# Shaping a minibinder for an outer membrane beta-barrel protein

The target was an outer membrane protein beta-barrel domain-containing protein from Bacteroidota.

Target sequence: MKKVIYTLILFAFLSLGNEALAQGYNTGIGLRAGSGNGLTVKHFISQKAALEGILYTRWRGLIVGGLYEVHNDIREVQGLQWFYGGGAHLGTWNANRGNTPWGEPNRSYTVFGLDAIIGLDYKFQDAPVNLSLDYKPAFNFSGYNGWWGDEVALSIRFTF

Starting binder sequence: DDDFEEQFEIFIKLLRATGHPEAEEFVEFFEDAYEYLKENADDDDDDTEKSIKFILQIAAAVAGAALGKGGDDDAFEKFKKKFKKLLKQ

Folding the sequences together gives this model.
């Protein structure tokens, strides 16, 4: 189940097929590490706007998220952008495996919420690789009512 | 159950699925980095520590190739050579 979901989400992003419209790369696929670890895909749909999909584990559960981001060049450094945006997430935790410090022990959760994000994105000039750092606070409305203000992550992507 | 290994395997499958003309060369590059991490990982590292170490190793290798200032069409080959040299330290 998890592997099929991973593949379908990321394959859908790869199928968008947009032309290279962004500064330095059009699509990036890679790994995300920090408060939660997993996979990331970022795809530019215009010169400044990108969609990012993330699929990560935290607290021994699984979280999928989608983000709309606006990127702005930092003109002093070629390849460096800052970005901000928002999105939504859906996470699941099983009573038998989950370790949810915000929830009750031995209870399953399915949590829906919204996200804000801000970060830095650097595309290396001589390699098809980018590196990004983000802060992504999450605001939960269903399954758990509260927020996660400590979601920080570092990402590395193969760009093309 | 090692979540990083599963996540890395999925990443490799997706990299192949891109259809990029040099996809297999990049797969070899990332798999070499993963083998290096496995050979040099602390047994006590959790998945987060492994993932961050991997990301930083890739970033350092790419930064080393960029400082080489070779021609653009040769940059990937220089990157691979510098990365393999860094692994042997």

All structures and binding effects here were predicted by computation, and none was measured.

## The target's strands and a neighbouring loop

Trial 1 introduced H20W and I55W, and predicted binding was far looser than for the reference (the best design so far, initially the starting binder). Binder H20 had rested on target F158, and I55 on the L154–I156 strand. The variant could not be placed reliably, so crowding by tryptophan was only a possible cause.

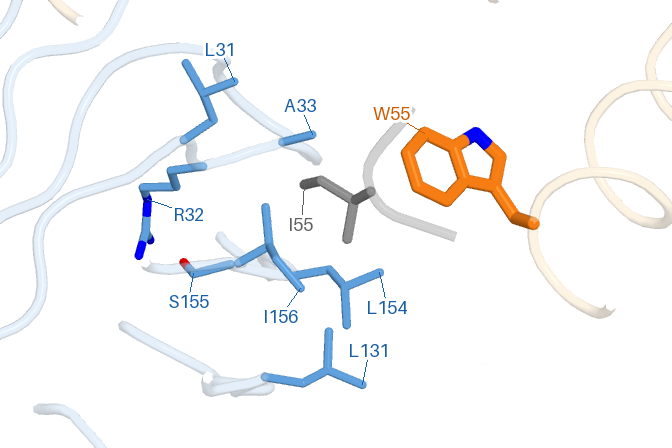
I55W overlaid on the earlier pose near target L154, S155 and I156, with the old side chain gray, the new one orange and target residues blue. The close-ups each come from a single predicted structure, whose polar contacts are dashed; the description keeps to bonds found in a majority of the models.

Trial 2, L15V with A66Q, gave a better predicted binder and became the reference. The shorter valine in helix 1 kept target F158 but let go of I29. In helix 3, alanine had only grazed target D126, whereas glutamine hydrogen-bonded to Y122 and the Q125 backbone. That polar reach may have helped, though neither substitution was tested alone.

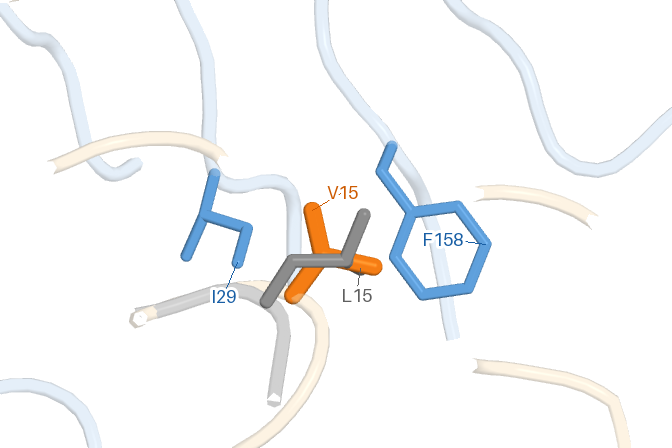
L15V beside target I29 and F158.

In trial 3, the binder bearing E6I and I55P was predicted to underperform the reference and was dropped. Position 6 left target K3 and merely brushed Y6, while proline lost isoleucine's hold on target L154–I156. Proline also lacks a backbone amide hydrogen, so it may have disturbed helix 3.

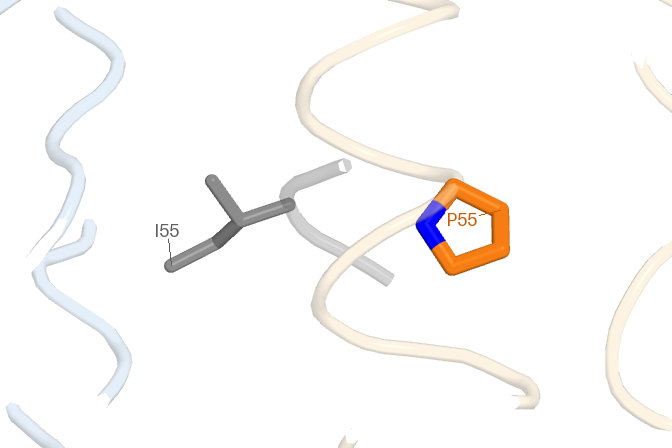
I55P, with the old binder overlaid on the new pose.

## Along helix 1

Trial 4's I10L and L14V were predicted to reduce affinity sharply, leaving the reference unchanged. Binder position 10 kept target Y6 and L39 but lost K3, and position 14 switched from target L10 to I29. Both stayed hydrophobic, suggesting that shape mattered, or that valine suited the helix less well.

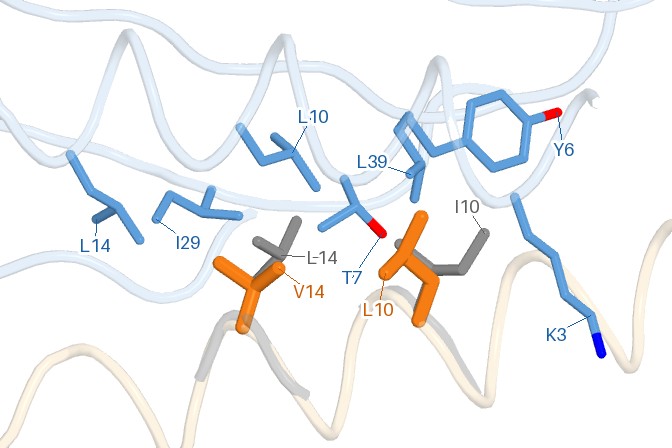
I10L and L14V among target K3, Y6, L10, I29 and L39.

Trial 5 evaluated Q7S with L14V; modelled binding was much weaker, and both were discarded. Binder Q7 had hydrogen-bonded to the target's N37 backbone and lain against N37 and G38, while the shorter serine touched L39 instead. V14 reached both target L10 and I29. Two large losses made L14V a suspect without isolating it.

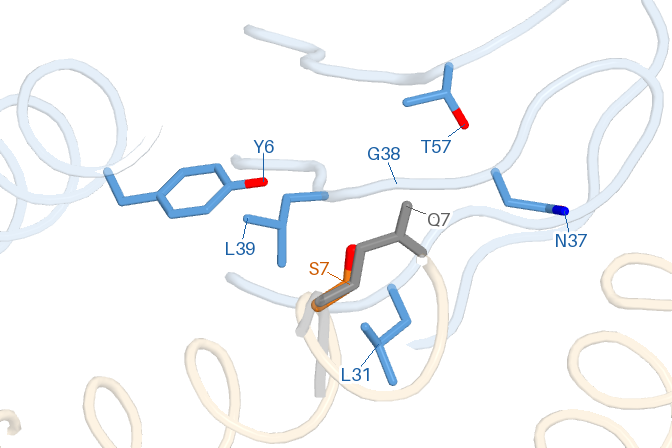
Q7S near target N37, G38 and L39.

Adopting trial 6's I10V and F11Y would have given a far poorer predicted binder, so the reference stayed. V10 kept target L39 but lost K3 and Y6. Y11 still covered target I29–L31 and added hydrogen bonds to the I29 and F158 backbones, yet binder L14, T18 and F26 each lost packing. Accommodating a hydroxyl on this oily surface may have cost more than it returned.

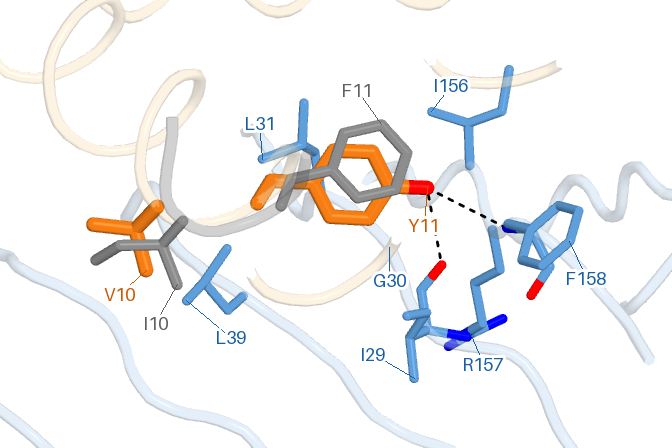
F11Y and I10V near target I29, G30, L31, L39 and F158.

Trial 7 brought A17V and A59L, which probably loosened binding and were not kept. Binder V17 reached target L14, where alanine had made no lasting contact. In helix 3, L59 stayed on target L131, but nearby binder V62 lost target V129, perhaps because the larger leucine shifted the helix.

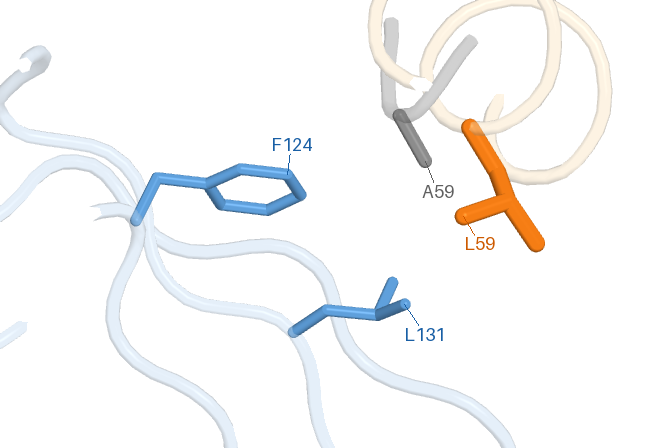
A59L beside target F124 and L131.

Trial 8, F8M with E9Q, yielded a much worse predicted binder and was set aside. Methionine settled against target L31, which phenylalanine had only skimmed, but neutral glutamine gave up E9's salt bridge to target K3. Losing the charge pair, the aromatic ring or both could have been responsible.

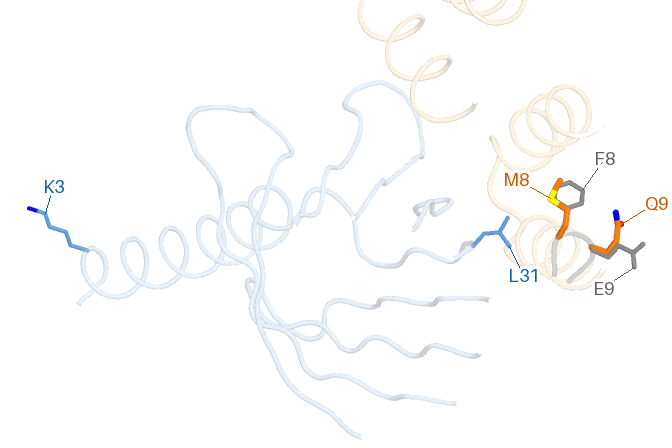
F8M and E9Q with target K3 and L31.

In trial 9, the binder bearing Q7K and T48S was predicted to perform like the reference, which was retained. Lysine stayed on target G38 but lost the N37 backbone bond. In helix 3, serine exchanged threonine's hydrogen bond to target N37 for one to the G34 backbone. New bonds from binder D47 and S51 to target N37, and from binder D3 to target T57, may have compensated.

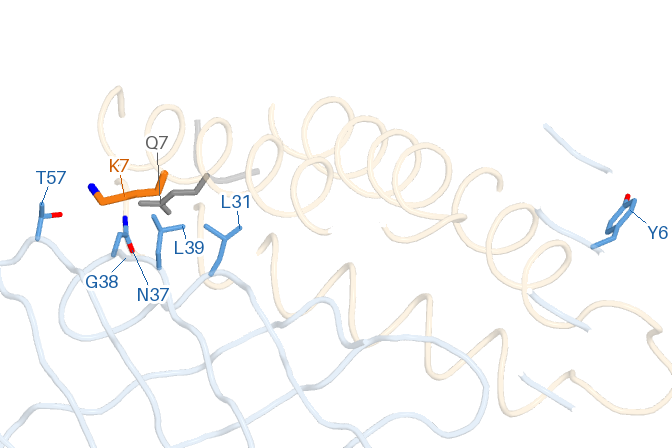
Q7K near target N37, G38 and T57.

## Helix 2 and the surface around target F158

Trial 10's F26R and A63V were predicted to lower affinity greatly and were rejected. Arginine lay against target P128 and F158, as phenylalanine had, and position 63 remained at the fringe of target F124. However, binder T18 and H20 both lost target F158, so a charge here may have unsettled the surrounding packing.

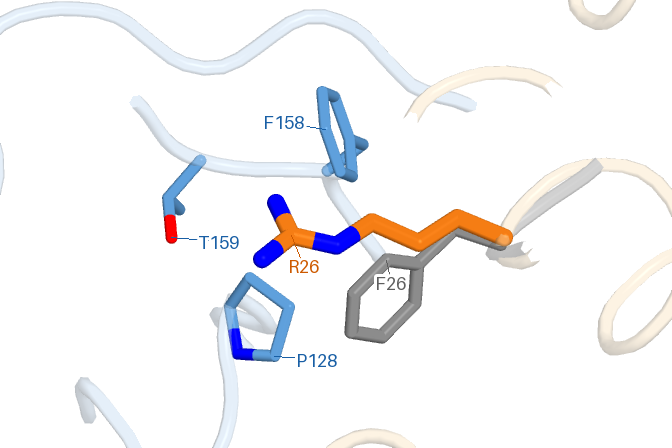
F26R beside target P128, F158 and T159.

Trial 11 evaluated H20R and F26Q; computed binding was about as strong as the reference's, and neither was adopted. Glutamine preserved the contacts with target P128 and F158, while the long arginine in the binder's loop spanned target F158 and F160. An aromatic ring at position 26 thus seemed dispensable, at least alongside R20.

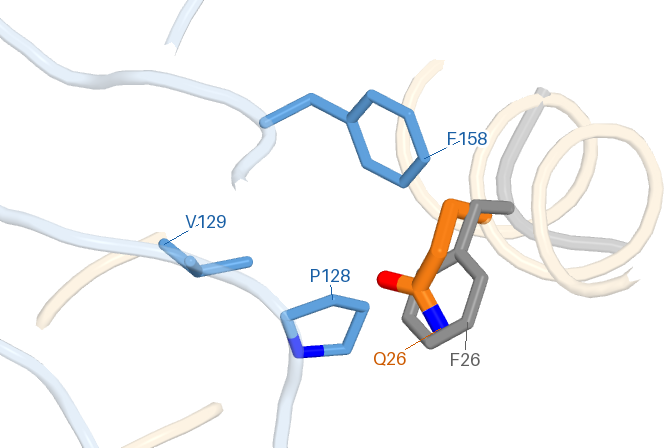
F26Q near target P128, V129 and F158, with the old binder overlaid on the new pose.

Taking up trial 12's F30Y and T48V would have weakened predicted binding, so the reference stood. Binder F30 had rested on target F158, but tyrosine made only glancing contact there. Valine sat against target G34 and N37 without the hydroxyl needed for threonine's hydrogen bond. Either adding polarity at an oily site or removing it at a polar one could have hurt.

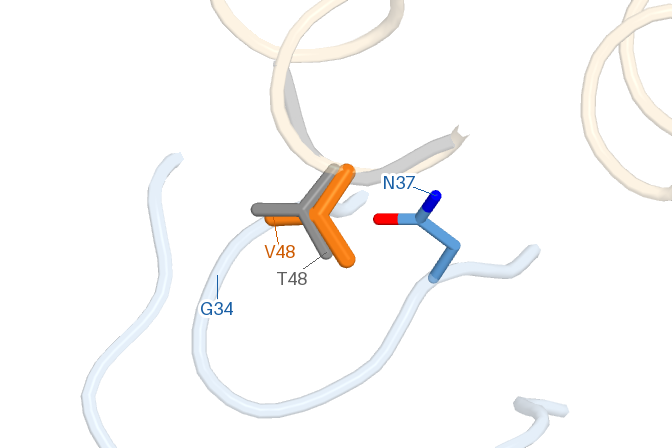
T48V beside target G34 and N37.

## Where helices 1 and 3 meet the sheet

Trial 13 paired F11Y with L56M; predicted binding was far looser, and the pair was dropped. Methionine kept leucine's contact with target L154. Tyrosine again bonded to the target's I29 and F158 backbones, while binder T18 and F30 lost F158. Both F11Y variants fared badly, pointing toward the hydroxyl, although each carried another substitution.

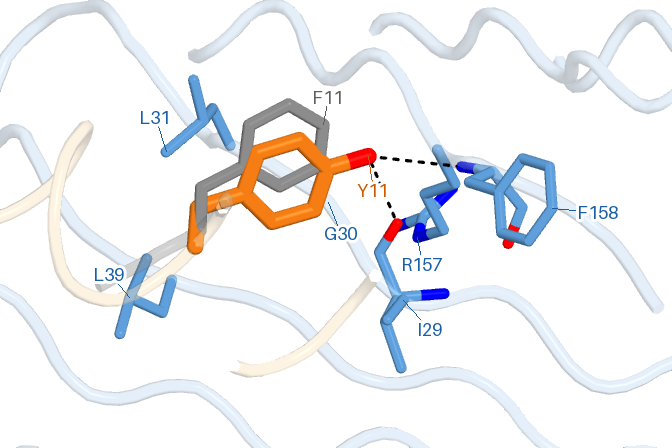
F11Y near target I29, G30, L31 and F158.

Trial 14, D3E with S51M, produced a better predicted binder, which became the reference. Aspartate had hardly reached target T57, whereas the longer glutamate lay against it and formed a hydrogen bond. Serine had touched target A33, and methionine extended across L31, A33 and N37. Extra reach plausibly helped at either position or both.

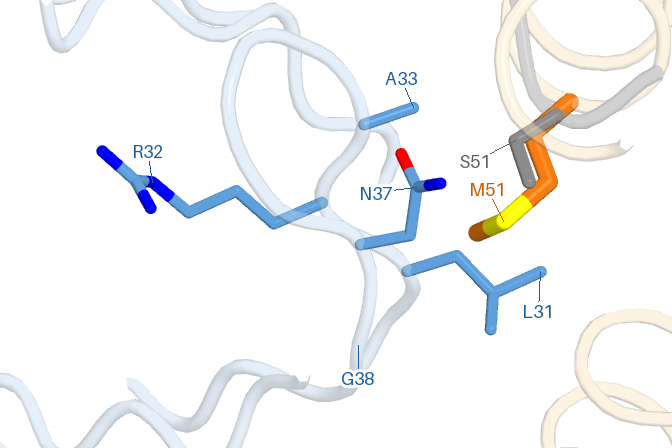
S51M among target L31, A33 and N37.

In trial 15, the binder bearing E3Y and M51V was predicted to fall far short of this reference and was discarded. Tyrosine lost target T57 and found no stable partner, while valine retained only target A33. This supported the value of the E3 and M51 contacts without separating their contributions.

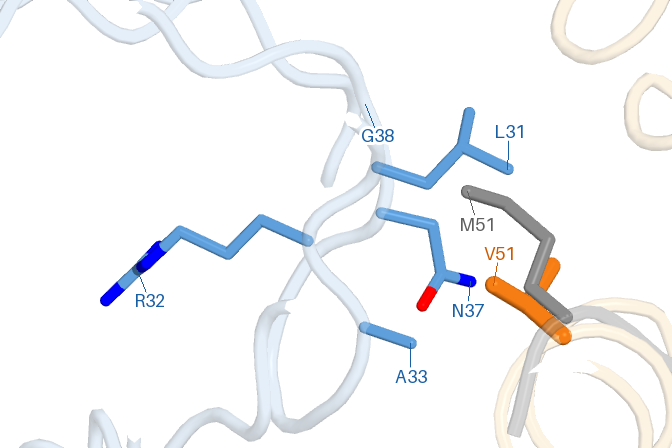
M51V among target L31, A33 and N37.

Trial 16's I55G and F83G were predicted to reduce affinity, leaving the reference in place. With no side chain, G55 surrendered the packing along target L154–I156 and only grazed L131 and I156. In helix 4, G83 lost target A127. Glycine's flexibility may also have destabilized both helices.

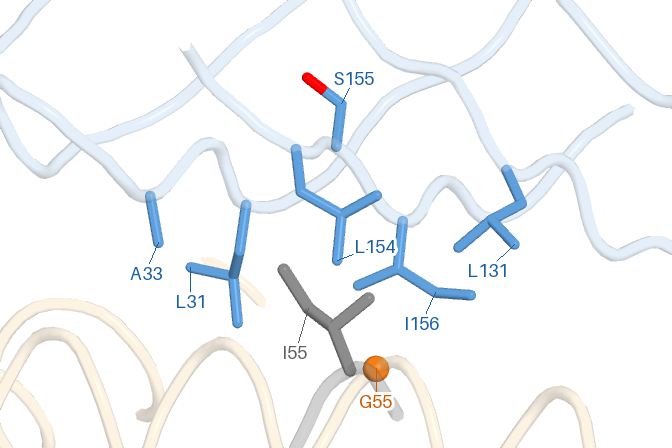
I55G near target L131, L154, S155 and I156.

## What the target wants at its interface

The best design overall came from trial 14 and carried D3E, L15V, S51M and A66Q. It had a confidently modelled interface and was predicted to bind better than the start.

Final binder sequence: DDEFEEQFEIFIKLVRATGHPEAEEFVEFFEDAYEYLKENADDDDDDTEKMIKFILQIAAAVAGAQLGKGGDDDAFEKFKKKFKKLLKQ

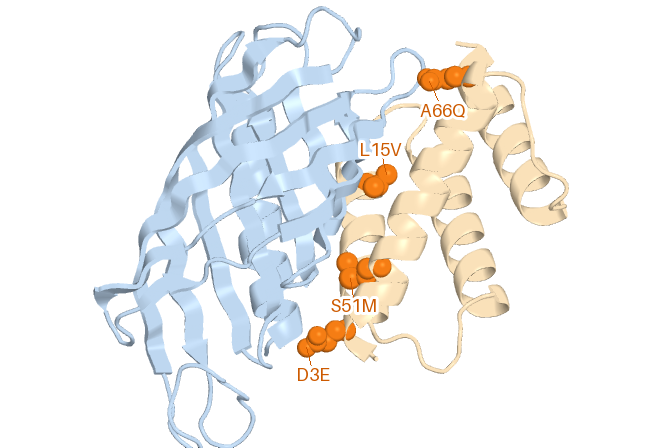
The final complex, with the target pale blue, the binder pale orange and side chains that differ from the start as orange spheres.

The predictions favored hydrophobic side chains across the target's strands: binder F11 on I29–L31, M51 on L31 and A33, I55 on L154–I156, and V15 and F30 on F158. Beside these, they favored hydrogen-bonding groups, with binder E3 reaching target T57, and Q7 and T48 engaging target N37. Q66 was retained, but its earlier hydrogen bonds were not among the final contacts, leaving its role uncertain. Polar replacements were tolerated in the pairs Q7K with T48S and H20R with F26Q.

Because substitutions came in pairs, the warnings were tentative. The predictions disfavored designs that put tryptophan, proline or glycine at binder position 55, added a hydroxyl to F11 or F30, reshaped I10 or L14, or removed E9's charge. They also suggested that extra hydrogen bonds were a poor trade when neighbouring packing slipped away.